# Substitutions in a nanobody against the RCK C-terminal domain of RB4869

The target is the RCK C-terminal domain of RB4869, an uncharacterized transporter from Rhodopirellula baltica.

Target sequence: GQSSAEIAESNSIGRRVVRIANPVVSGKRPSDIVAFADSPCQMSRVQREGRWRPTPPDYQFEIGDDVMLVGGASEIRRVSETLGE

Starting nanobody (both chains are numbered sequentially): QVQLQESGGGLVQAGGSLRLSCAASGSTFNIILVGWYRQAPGKLRELVAAINSSGRTYYADSVKGRFTISRDNAKNTVYLQMNSLKAEDTAVYYCNALQDGETGGIKYWGQGTQVTVSS

All structures and binding outcomes here come from computational prediction, and none has been measured in an assay.

## L33V, S54R and G105L

Under L33V, S54R and G105L, predicted affinity falls sharply below that of the parent, which is the starting design for now. In the parent's CDR1, Leu33 packs on target Pro23 and Ile63. Ser54 in CDR2 has no steady partner, and Gly105 in CDR3 forms a backbone hydrogen bond with target Gly64. Valine shortens the first contact and leucine might crowd the last, but the variant has no reliable pose from which to assign blame.

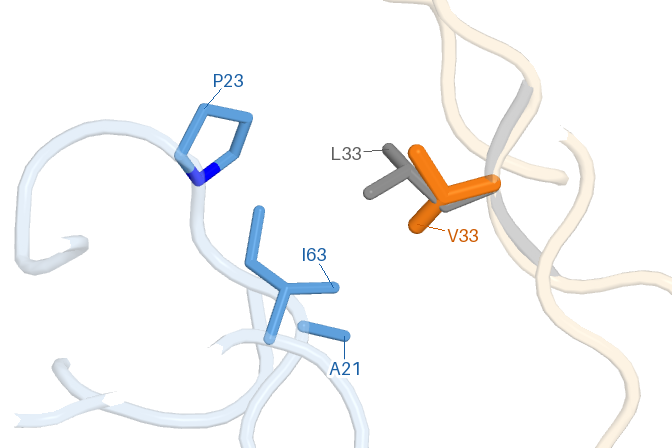
L33V laid onto the parent's pose near target Ala21, Pro23 and Ile63, with the old side chain gray, the new one orange and target residues blue. Throughout, dashed lines are the polar contacts of just the one model drawn; the description keeps to bonds found in a majority of the models.

## L98W and K107Y

After L98W and K107Y, the model predicts a large loss in affinity. The parent's Leu98, in CDR3, rests on target Ala21 and Gly64, while its Lys107 forms a salt bridge with Glu62 and a hydrogen bond to the Ile63 backbone. Tryptophan may be too bulky, and tyrosine gives up the charge. The model cannot place this variant confidently, so either could be responsible.

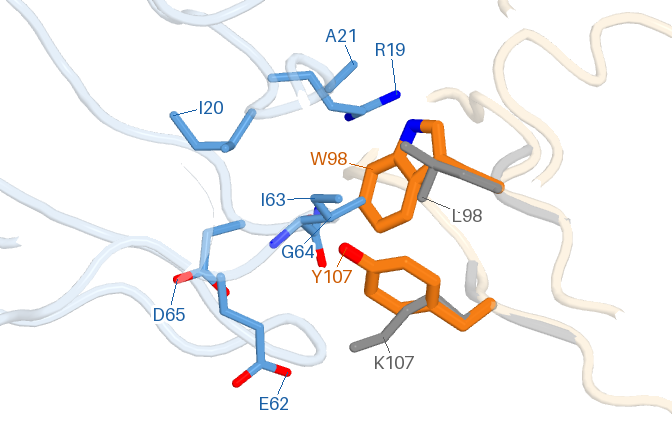
L98W and K107Y laid onto the parent's pose near target Ala21, Glu62, Ile63 and Gly64.

## S53R and T57L

Once S53R and T57L are made in CDR2, the predicted interaction is strengthened. Neither original residue holds a steady contact, and Leu57 makes none either. Arg53, however, packs against target Glu85 and forms a salt bridge with it. Binder Ile32 also gains contact with Glu85, and binder Ala50 with Pro23. The new charge pair is the likelier cause, though this variant does not isolate it. Both substitutions enter the parent.

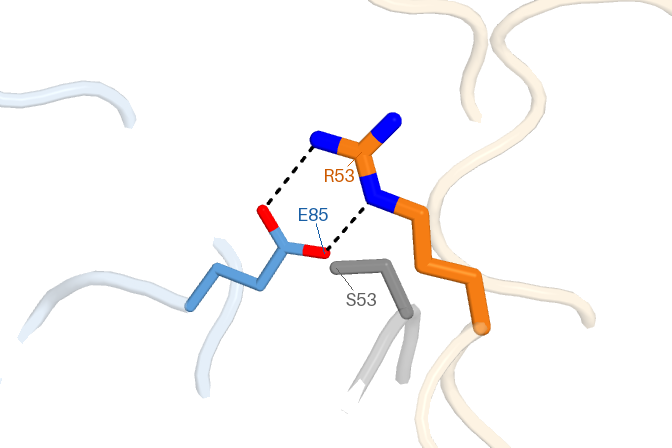
S53R beside target Glu85.

## I32Y

I32Y leaves the nanobody a much weaker predicted binder. Ile32 in CDR1 packs on target Glu85 in the parent, and with tyrosine there is no dependable pose. I infer that this spot suits a compact aliphatic side chain better than a long phenolic ring.

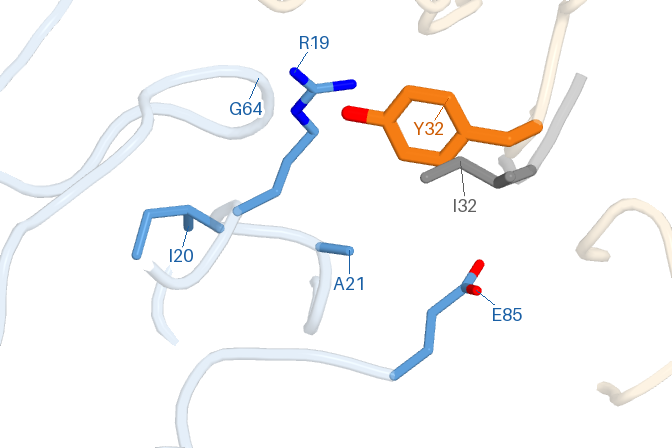
I32Y with target Arg19, Ala21 and Glu85.

## R53N, R56L and G101D

Under R53N, R56L and G101D, computed affinity drops steeply. The first removes the salt bridge to target Glu85, and the second removes a CDR2 arginine that grazes the same residue. The third adds an acid in CDR3, where Gly101 hydrogen-bonds through its backbone to target Arg19. Losing positive charge near Glu85 is a plausible explanation, but no trustworthy pose emerges to check it.

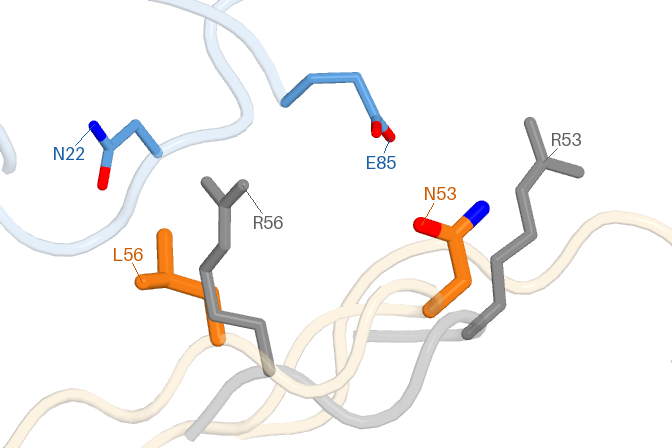
R53N and R56L near target Asn22 and Glu85.

## L33I

After L33I, the binder is expected to lose affinity relative to the parent. Ile33 still packs on target Pro23 and Ile63, but the backbone hydrogen bond from binder Thr103 to target Gln47 disappears. Isoleucine branches closer to the backbone than leucine and may fit less comfortably, although the local contacts do not show why.

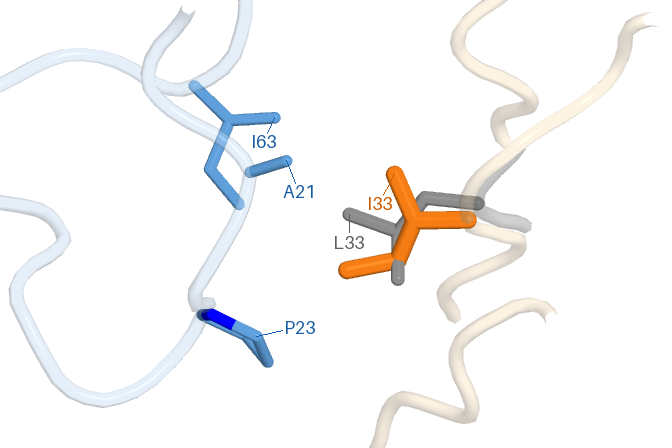
L33I against target Ala21, Pro23 and Ile63.

## D100E and G101A

Once D100E and G101A are made in CDR3, the modelled interaction is preserved at about the parent's level. Asp100 has a salt bridge with target Arg19, which the longer Glu100 only brushes. Ala101 keeps the backbone hydrogen bond to Arg19, and binder Arg53 loses its packing on Glu85. The Asp100 bridge therefore seems dispensable in this setting. With no gain, the parent stays.

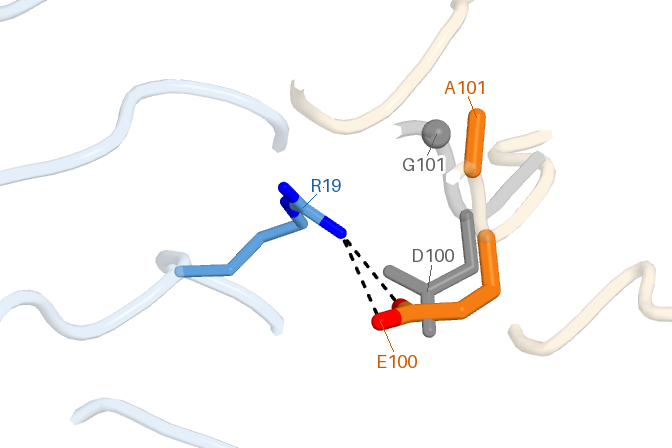
D100E and G101A beside target Arg19.

## R53K

R53K leaves the design a weaker binder in the prediction. Lysine keeps the charge but holds neither the salt bridge nor the packing with target Glu85. The Ile32 contact with Glu85 and the Ala50 contact with Pro23 go too, and a new hydrogen bond from binder Arg56 to the Glu85 backbone does not compensate. Arginine's longer reach and flat guanidinium group probably matter as well as its charge.

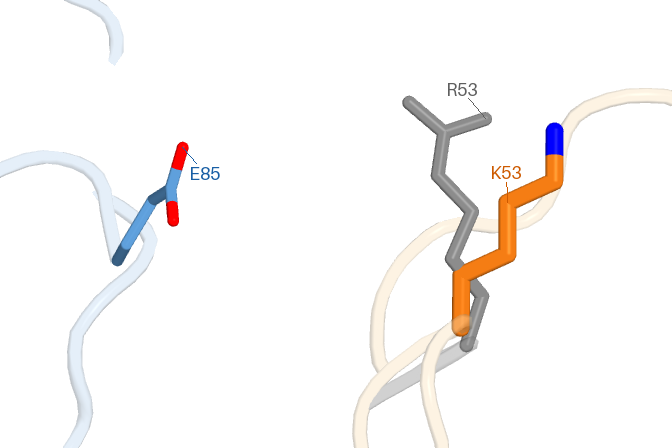
R53K beside target Glu85.

## T103H and K107Y

Under T103H and K107Y, predicted affinity moves far downward, and the pose becomes uncertain. Histidine adds a ring where Thr103 in CDR3 bonds through its backbone to target Gln47. Tyrosine again removes the charge paired with target Glu62. Two large losses now share K107Y, which makes it a suspect, but each includes another substitution.

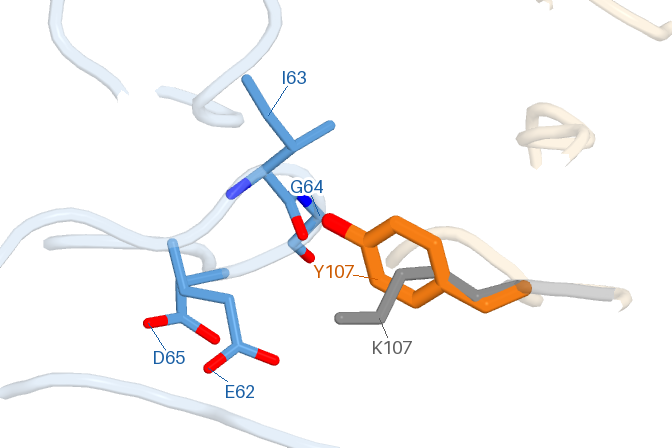
K107Y laid onto the parent's pose near target Glu62, Ile63 and Gly64.

## L33Y

After L33Y, the binder shows a predicted gain in affinity. Tyr33 packs on target Pro23 and Ile63 as leucine does. Binder Asn52 gains contacts with Pro23 and Glu85, and Leu98 with Arg19, while the Thr103 bond to Gln47 is lost. Aromatic rings pack well against proline, so tyrosine may cover this hydrophobic patch more fully. L33I loses the same Thr103 bond with the opposite outcome, so that bond does not appear decisive. Tyr33 is carried forward.

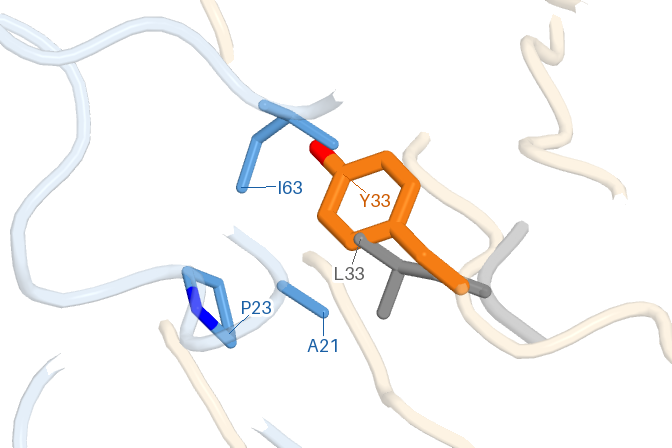
L33Y against target Ala21, Pro23 and Ile63.

## Y58K, G101R and G104Q

Once Y58K, G101R and G104Q are made, the computed interaction is strengthened. Lys58 in CDR2 takes over tyrosine's packing on target Pro23, and Arg101 retains the backbone bond to Arg19. Gly104 in CDR3 only skims target Arg19 and Asp66, whereas Gln104 hydrogen-bonds to the backbone of target Gly50.

Elsewhere, binder Ile32 gains contact with Ala21, Thr103 recovers its bond to Gln47, and Leu98 loses contact with Arg19. The glutamine's bond is an appealing explanation, but the three contributions cannot be separated. All three join the parent.

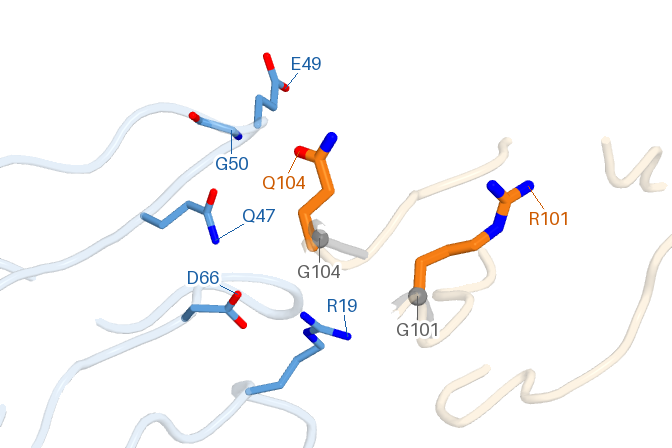
G101R and G104Q near target Arg19, Gln47, Glu49, Gly50 and Asp66.

## S54K, K58S and L98F

S54K, K58S and L98F leave the nanobody a weaker predicted binder. In the parent, Ser54 makes two hydrogen bonds to the backbone of target Glu85, and Lys54 replaces them with packing alone. Ser58 touches Val24 as well as Pro23, and Phe98 adds Arg19 to leucine's contacts with Ile63 and Gly64.

Binder Thr103 switches its bond from Gln47 to Arg19, Gln104 touches Glu49, and Ile32 leaves Ala21. The extra packing may not repay the lost serine bonds, though any of the three substitutions could contribute.

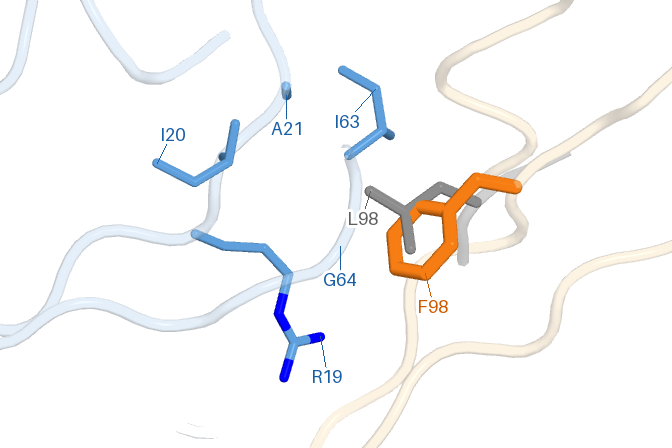
L98F near target Arg19, Ala21, Ile63 and Gly64.

## Y33W and G105F

Under Y33W and G105F, expected affinity falls a long way, and no confident pose remains. Tryptophan enlarges the ring that lies on target Pro23 and Ile63. Phenylalanine adds bulk where Gly105 lightly touches target Arg19 and Gly64. Both variants with a large residue at 105 fare badly, but both also change position 33, so crowding at 105 remains a hypothesis.

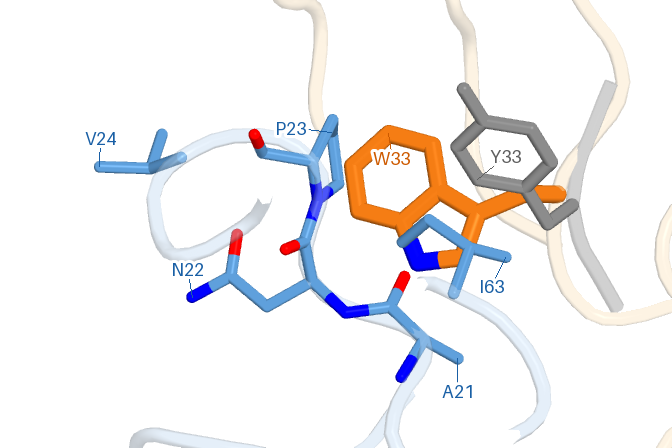
Y33W laid onto the parent's pose near target Ala21, Pro23 and Ile63.

## T28I, F29S and T103G

After T28I, F29S and T103G, predicted affinity is roughly level with the parent's. CDR1 positions 28 and 29 have no steady target contact before or after. Gly103 keeps the hydrogen bond to target Gln47, which uses the binder's backbone, and Leu98 regains contact with Arg19. The parent is retained.

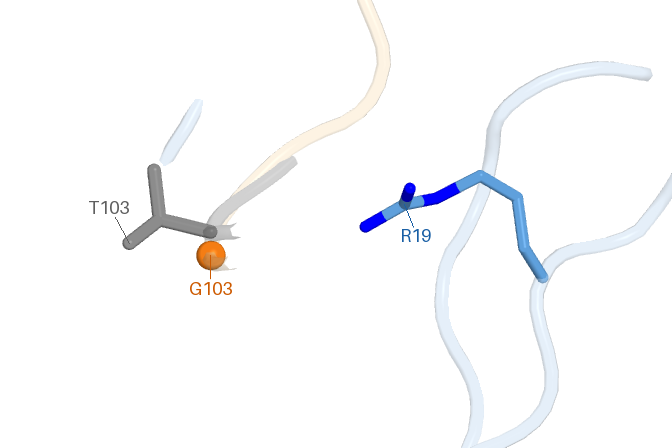
T103G near target Arg19.

## Y33I, T103G and Q104G

Once Y33I, T103G and Q104G are made, the modelled interaction is severely undermined. Ile33 still meets target Pro23 and Ile63, but the two glycines lose the hydrogen bonds to Gln47 and Gly50 and make only glancing contacts. Binder Ser54 loses one bond to Glu85 and Leu98 leaves Ile63, while Lys58 picks up Val24. The resulting run of glycines may make CDR3 too flexible, on top of any cost of removing the ring.

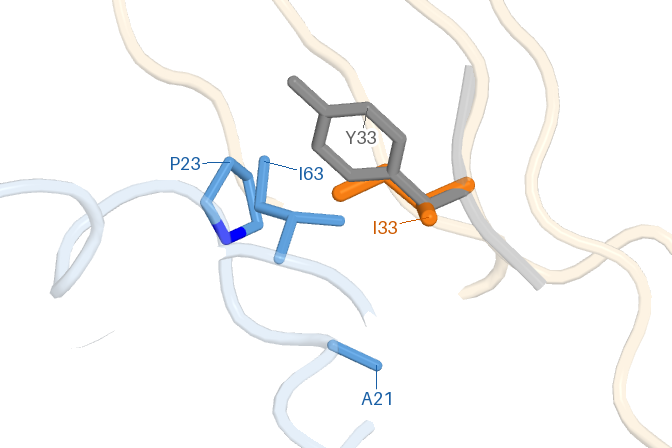
Y33I against target Ala21, Pro23 and Ile63.

## Y33I

Y33I alone leaves the design a weaker predicted binder, though by less than the triple substitution. Ile33 packs on target Ala21 and Ile63 and no longer on Pro23. Binder Ile32 loses Ala21, Ala50 loses Pro23, and Ser54 loses one bond to Glu85, while Lys58 gains Val24. This suggests that the tyrosine also helps seat its neighbors in CDR1 and CDR2.

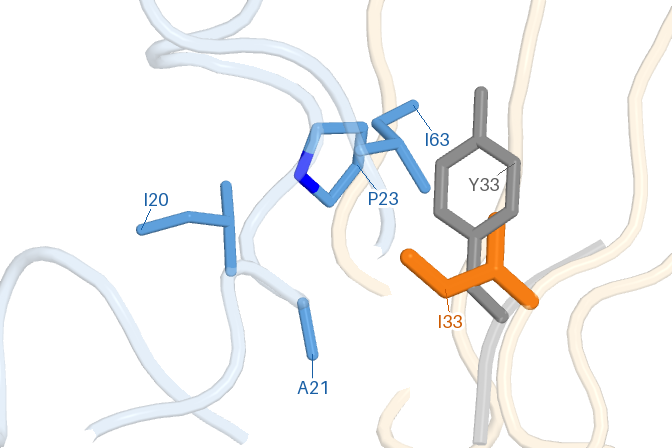
Y33I with target Ile20, Ala21, Pro23 and Ile63.

## T103G

Under T103G alone, predicted affinity stays about where it is, and the parent is kept. The backbone bond to target Gln47 survives, and binder Leu98 gains contact with Arg19, so the threonine side chain appears unnecessary. The triple substitution's extra loss therefore probably comes from Q104G, alone or in combination with the other changes.

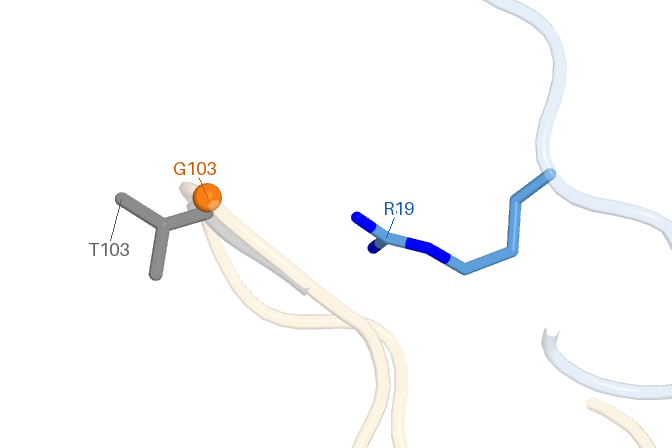
T103G near target Arg19.

## What this target wants from a binder

The best design carries L33Y, S53R, T57L, Y58K, G101R and G104Q. It is predicted to bind far better than the starting nanobody, with a confidently modelled interface.

Final sequence: QVQLQESGGGLVQAGGSLRLSCAASGSTFNIIYVGWYRQAPGKLRELVAAINRSGRLKYADSVKGRFTISRDNAKNTVYLQMNSLKAEDTAVYYCNALQDRETQGIKYWGQGTQVTVSS

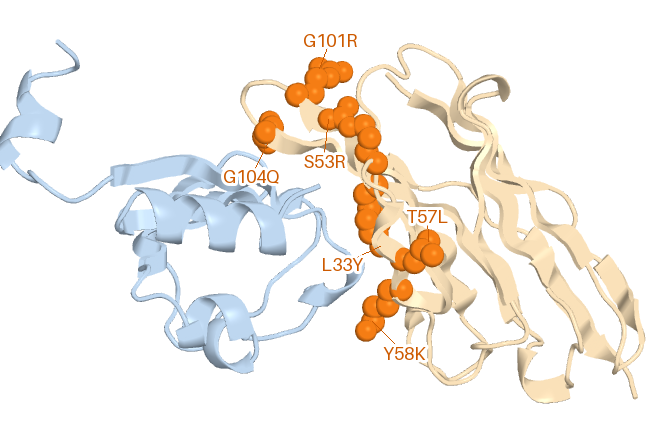
The final complex, with the target pale blue, the binder pale orange and side chains that differ from the start shown as orange spheres.

The predictions favor tyrosine at binder position 33, covering target Pro23 and Ile63, and arginine at 53, paired with target Glu85. They also favor isoleucine over tyrosine at 32. Single substitutions support each of these choices.

On weaker evidence from combined substitutions, they favor Ser54 for its bonds to the Glu85 backbone, Gln104 for its bond to the Gly50 backbone, and Lys107 opposite Glu62. Leu98 and Gly105, both next to target Gly64, look best left as they are. Binder positions 101 and 103 bond to Arg19 and Gln47 through their backbones and tolerate some side-chain changes, as do the non-contacting positions 28 and 29.

The predictions argue against isoleucine at 33, lysine at 53 and tyrosine at 32. More tentatively, they discourage added bulk at 98 or 105, removing the charge at 107, and glycines at both 103 and 104.